Q: What chemical problem does this site pose?

A: The target, a DUF2383 domain-containing protein from Oscillospiraceae, presents greasy methionines on its helices alongside many positively charged lysines. A binder has to accommodate both. All structures and outcomes here are computed, and no experiment supports them.

Q: Here is the target: MNDKEEKDTVKLLRQCDAGIKMGIGAINDVIPKAGDADLEDILKKSVKEHEKLRSEAEQLLNSWGRVGKNPSAMAKAMSTVKTDLTLMNGTEQDAAELVSKGCSMGIDKLRQSMDKYAAADGGSRKLTRDLISAEQRLMTDLKKYL

And the starting 70-residue minibinder: SAEERERLAVEKYKTIFEKFYEEKGKPKQLNEQRDRLQAGELKTLDDLDAFQKELFDILDEIEDAAEDAQ

Structure prediction before any mutation:
């Protein structure tokens, strides 16, 4: 086990942790504005999947003696502004488009993080792939509203 | 109107960015982003998404460098 592997593992896990927390907050901002019961259920299911992945990320970070990472306050404020203004008088389609675009951006960021932290261990890379899969499942579930 | 929502979103992003920029001591790594906001280059929600992605990439690099210095 080398210094590069540990550094990349911790950095990848912290990016996943911050990204999961950001995703949970963003989805929770949308839920009260979903308007449709099926859409609300899709979003709540995804939050549960993200919470499970957050627990796994923090458990892995604990095994390295490290703490998680929170999303920046600026990022959270910008996300909330975008949600509130997009969905003011918005439709179910508007909500689905907003969340689906967020998923696409999140997937791109996670793939970039895996490339950047190329020496990260197998556990952290598996968690990152599981998170990408969760984003892809949410995008698929949202397609009927698009 | 959709144009009013986009204009309002741009104004709120500018306010959020400027507050952060000042709180962090006007980091030079963000000067280009500050200049783009002040020049009115961002007009649509798509522009804001692209700006946000660029901004967060820069913040990640700053954080990475700080972690490596420990």
């Amino acid at each position: 086990m080398n210094d590069k592997e540990e550094k990349d593992t911790v950095k990848l896990l912290r990016q996943c942790d911050a990204g999961i927390k950001m995703g949970i907050g963003a989805i929770n901002d949308v839920i009260p504005k979903a308007g449709d019961a099926d859409l609300e259920d899709i979003l709540k299911k995804s939050v549960k999947e993200h919470e499970k992945l957050r627990s796994e990320a923090e458990q892995l970070l604990n095994s390295w003696g490290r703490v998680g990472k929170n999303p920046s306050a600026m990022a959270k404020a910008m996300s909330t502004v975008k949600t509130d203004l997009t969905l003011m008088n918005g439709t179910e389609q508007d909500a689905a488009e907003l969340v689906s675009k967020g998923c696409s951006m999140g997937i791109d960021k996670l793939r970039q993080s895996m490339d950047k932290y190329a020496a990260a261990d197998g556990g952290s890379r598996k968690l990152t792939r599981d998170l990408i899969s969760a984003e892809q499942r949410l995008m698929t579930d949202l397609k009927k509203y698009l | 109107s959709a144009e009013e929502r986009e204009r309002l979103a741009v104004e709120k992003y500018k306010t959020i960015f400027e507050k952060f920029y000042e709180e962090k001591g006007k980091p030079k790594q963000l000067n280009e982003q500050r200049d783009r906001l002040q020049a009115g280059e961002l007009k649509t929600l798509d522009d804001l998404d692209a700006f946000q992605k660029e901004l967060f990439d820069i913040l990640d690099e700053i954080e990475d460098a700080a972690e490596d210095a420990q």

What happens with the binder substitutions L8K and D57Q?

A: L8, in helix 1, rests against target L85, while D57, in helix 3, forms a salt bridge with target K109. Predicted binding is about the same, so the starting design remains the current lead. Both contacts fade, but binder E67 gains salt bridges to target K11 and K69, which may compensate.

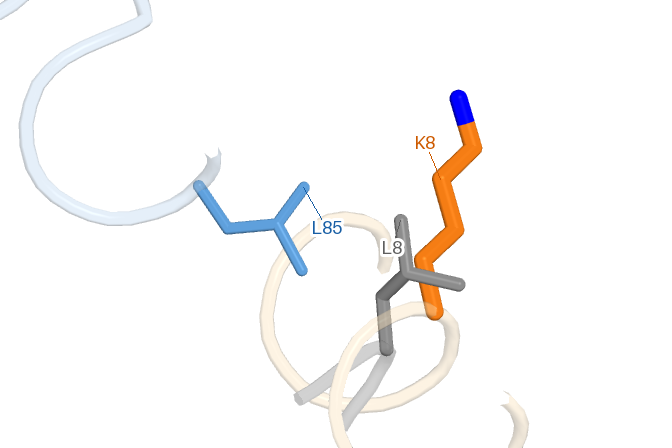
L8K beside target L85, with the old side chain gray, the new one orange and target residues blue. Each close-up shows one of several predicted models, with close polar atoms joined by dashes; the discussion ignores those that don't recur across predictions.

Q: And F17H with D64E?

A: F17, in helix 1, grazes target M74 and M78. D64, in helix 3, pairs with target K11 and K116 and hydrogen-bonds to Y117. The calculation has no real preference, and the lead stays. H17 sits closer against both methionines, and E64 keeps both salt bridges, suggesting that either acid serves here.

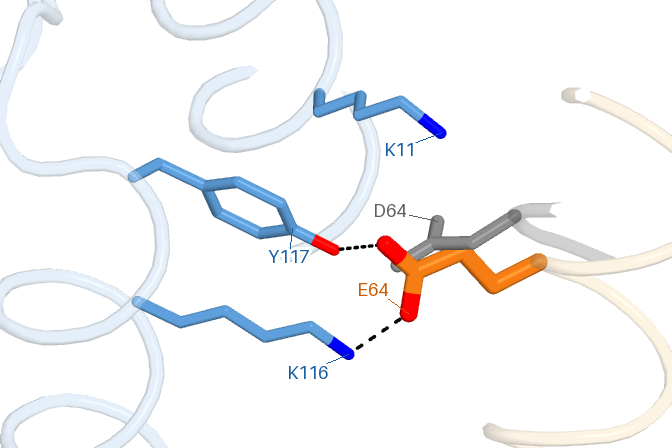
D64E with target K11, K116 and Y117.

Q: What about F56Y and E63L?

A: In helix 3, F56 lies against target A75, and E63 pairs with target R14 and K69. This candidate is predicted to diminish binding. Y56 adds a hydrogen bond to the target's A75 backbone, but leucine cannot form salt bridges, and that loss probably outweighs the gain.

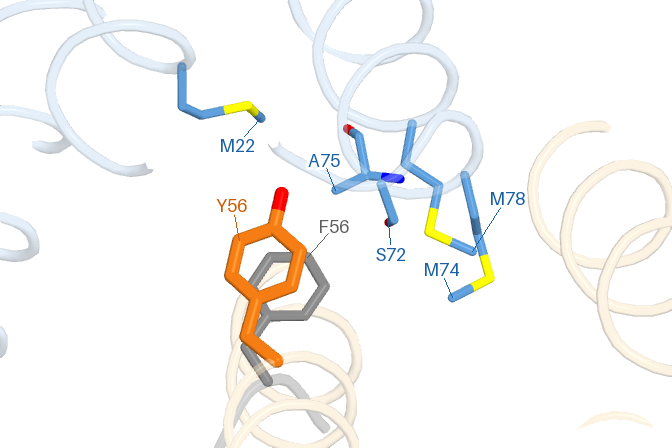
F56Y among target M22, S72, M74, A75 and M78.

Q: How do L45F and E61Q fare?

A: Both helix 3 residues make only glancing contact, L45 with target K82 and T86, and E61 with target K116. The modelled interaction gets much stronger, and this becomes the current lead. F45 settles against target L85 and T86, while Q61 has no lasting partner. The larger ring plausibly fills space that leucine leaves open, though this pair cannot separate the two effects.

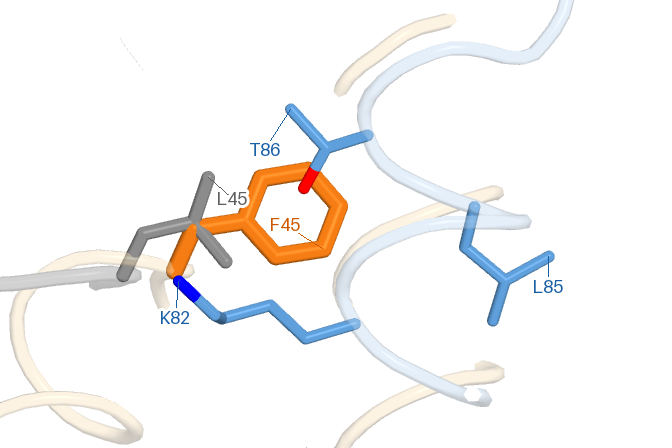
L45F with target K82, L85 and T86.

Q: What do L8F and L55A do to that lead?

A: L8 touches target L85, and L55, in helix 3, covers target M74 and M78. The calculation disfavors the pair. F8 keeps the same partner, but A55 hardly reaches target M74. Alanine probably leaves the methionines poorly covered, even though binder F17 now meets them.

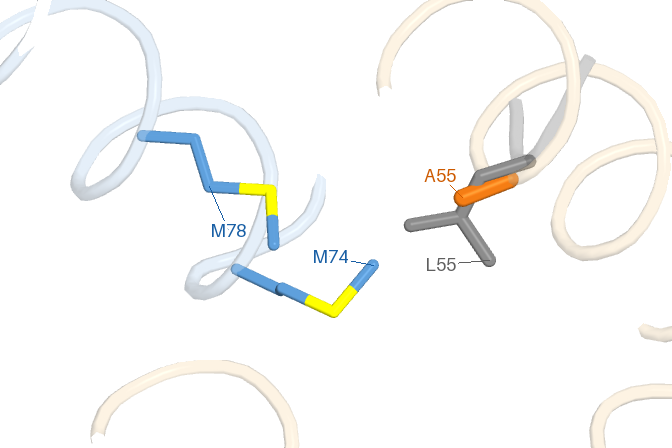
L55A beside target M74 and M78.

Q: And Y13W with K53F?

A: Y13, in helix 1, contacts target M78 and V81 and hydrogen-bonds to the M78 backbone. K53, in helix 3, only brushes target M105. Together the substitutions are predicted to boost binding, and both carry forward. W13 preserves the hydrogen bond and also reaches target K82, while F53 lies against target M105. Either ring could help by burying more nonpolar surface.

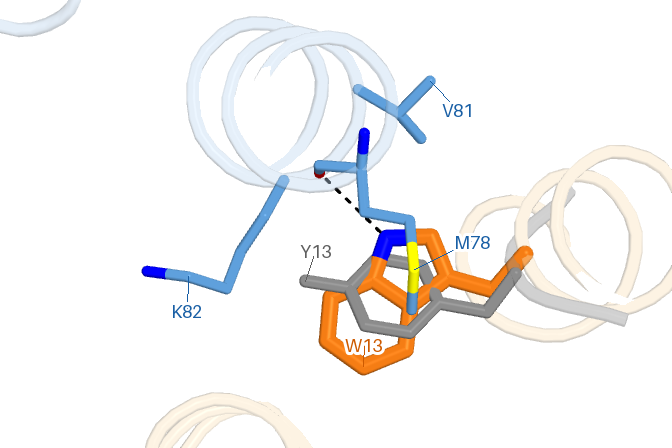
Y13W with target M78, V81 and K82.

Q: What comes of F20L and F45L?

A: F20, in helix 1, touches target M74, and F45 covers target L85 and T86. The modelled interaction weakens. L20 still meets target M74, but L45 contacts target K82 and T86, leaving L85, and binder R5 loses its hydrogen bonds to the target backbone there. This suggests that F45 helps seat its end of the interface.

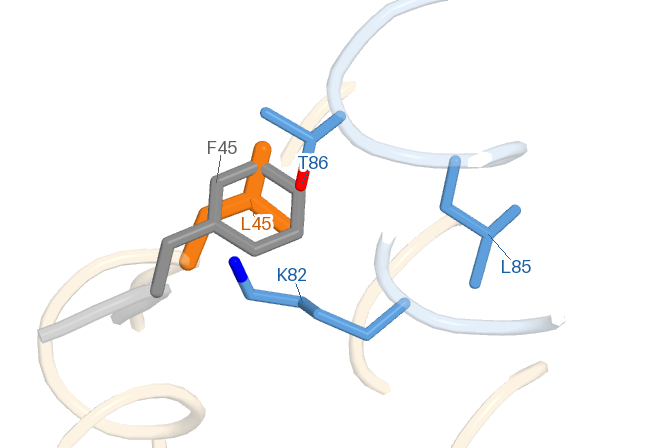
F45L with target K82, L85 and T86.

Q: How about F51M with D60F?

A: In helix 3, F51 skims target M78, and D60 forms a salt bridge with target K109. This candidate is strongly disfavored by the calculation. M51 has no stable target contact, F60 leans on target R14 and Q15, and binder D64 loses its bridge to target K116. Replacing an acid with a ring amid positive charges is a likely cost.

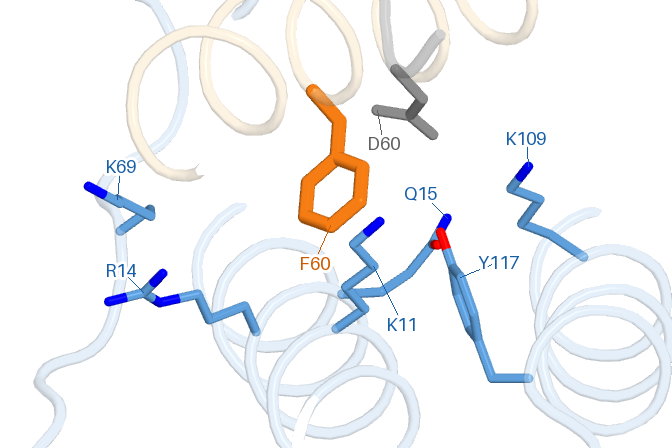
D60F among target K11, R14, Q15, K69, K109 and Y117.

Q: And F17A with D57Q?

A: In the current lead, F17 rests on target M74, and D57 pairs with target K109. Predicted binding diminishes sharply. A17 scarcely reaches the methionine, and Q57 trades the salt bridge for a hydrogen bond to target Q112. Since D57Q is tolerated alongside L8K, suspicion falls on the missing ring, although the surrounding sequence differs.

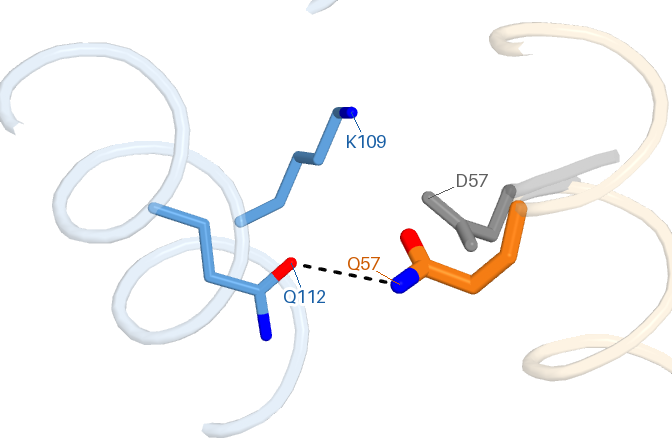
D57Q with target K109 and Q112.

Q: What about F51V and E67K?

A: F51 lightly touches target M78, while E67, in helix 3, bridges to target K11, R14 and K69. The calculation heavily disfavors this candidate. It cannot place the binder reliably, so there are no new contacts to interpret. Repulsion between the new lysine and that positive cluster is plausible, and V51 might also disturb the binder's fold.

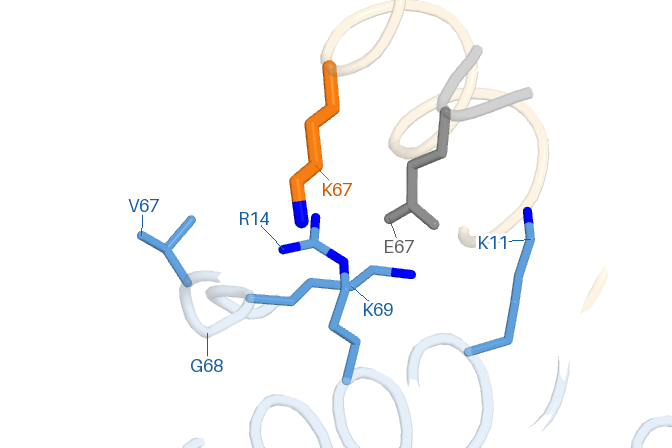
E67K, laid onto the current lead's pose, near target K11, R14, V67, G68 and K69.

Q: What happens with F17H and L59V?

A: Both F17 and helix 3's L59 lie against target M74. The modelled interaction gets weaker. Neither replacement does more than graze that methionine, so lost coverage is the likely cause. H17 does contact it in the earlier candidate with D64E, so histidine alone may not be responsible.

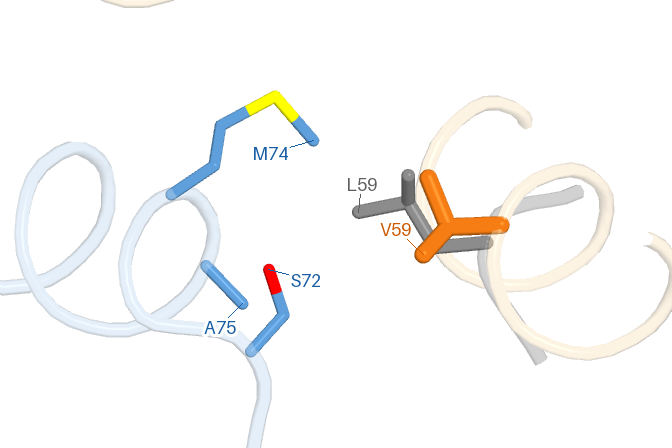
L59V with target S72, M74 and A75.

Q: And F20H with E63D?

A: F20 contacts target M74, and E63 at this stage touches target K69 without a salt bridge. The calculation favors the pair, making it the current lead. H20 spans target A73 and M74, and the shorter D63 forms a salt bridge with target K69. Either improved fit could explain the gain.

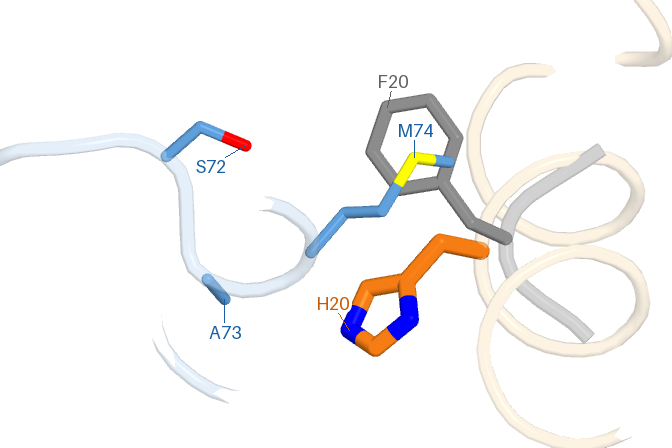
F20H with target S72, A73 and M74.

Q: How do D64R and D68T fare?

A: D64 pairs with target K11 and K116, and D68, near the end of helix 3, with target K7 and K11. The modelled interaction becomes far weaker. R64 keeps a hydrogen bond to target Y117 but puts positive charge beside K116, and T68 finds no steady partner. Lost attraction and added repulsion probably combine.

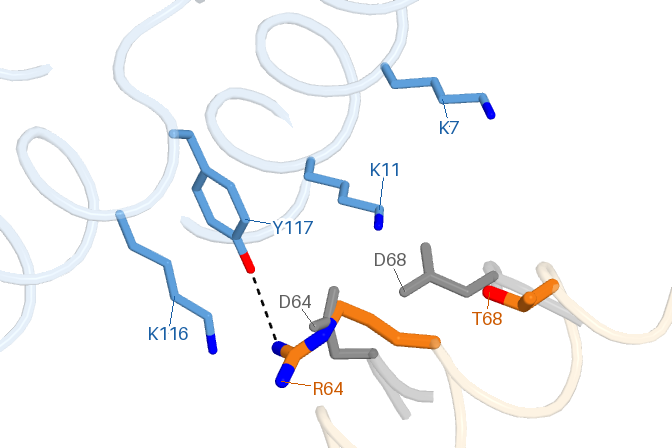
D64R and D68T with target K7, K11, K116 and Y117.

Q: What about W13Y and H20Y?

A: W13 contacts target M78, V81 and K82, and H20 meets target A73 and M74. These substitutions are expected to diminish binding. Y13 retains the backbone hydrogen bond but loses target K82, while Y20 loses target A73. Both losses may matter.

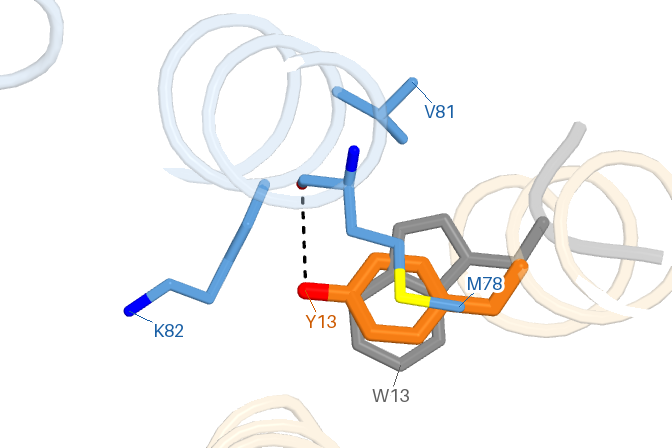
W13Y with target M78, V81 and K82.

Q: And Q52M with D68V?

A: Q52, in helix 3, rests against target K82, and D68 bridges to target K7 and K11. The candidate is disfavored by the calculation. M52 adds contact with target S79, but V68 disengages and binder D64 loses its salt bridges too. The added contact apparently cannot repay the lost charge pairing.

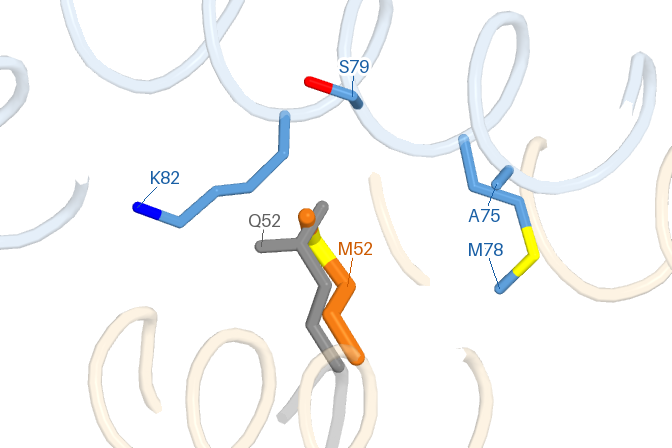
Q52M among target A75, M78, S79 and K82.

Q: What do W13Y and K24L do?

A: W13 again starts against target M78, V81 and K82, while K24, in helix 1, has no persistent target contact. The modelled interaction weakens. L24 also stays clear, and both Y13 and binder L48 lose touch with target K82. That repeats the previous W13Y pattern and points toward tryptophan's larger ring, without isolating it.

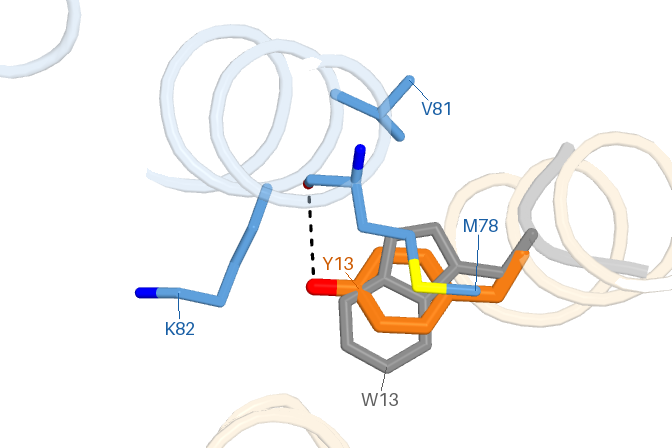
W13Y beside target M78, V81 and K82.

Q: Which design comes out best overall?

A: The one carrying Y13W, F20H, L45F, K53F, E61Q and E63D. Its interface is confidently modelled, and the calculation favors it greatly over the start.

Its sequence is: SAEERERLAVEKWKTIFEKHYEEKGKPKQLNEQRDRLQAGELKTFDDLDAFQFELFDILDQIDDAAEDAQ

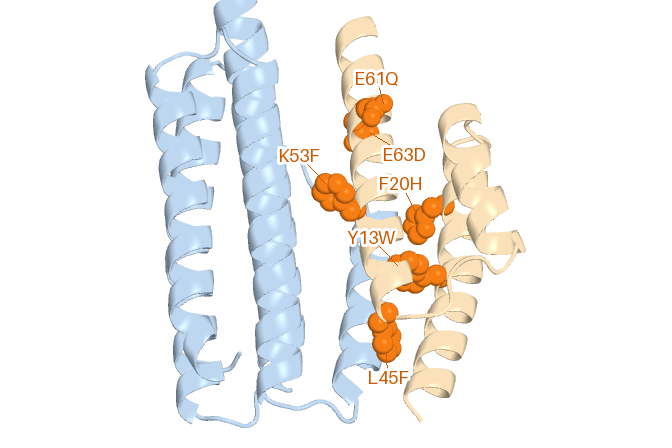
The final complex, with the target pale blue, the binder pale orange and side chains that differ from the start as orange spheres.

Q: So what does this target want from a binder?

A: The predictions favor bulky side chains over the target's nonpolar stretch. Binder W13 covers target M78, V81 and K82 while hydrogen-bonding to the backbone, F45 meets target L85 and T86, and F53 meets target M105. Binder F17, H20, L55 and L59 surround target M74.

They also favor acids along helix 3: D46 and D49 for target K101, D57 and D60 for target K109, and D63, D64, E67 and D68 for the target's K7, K11, R14, K69 and K116 cluster.

Candidates that shrink the side chains at binder positions 13, 45, 55 or 59 are disfavored, as are those that remove acids from positions 60, 63 or 68. Both charge reversals, at 64 and 67, accompany large predicted losses. Because substitutions come in pairs, each single-position preference remains an inference.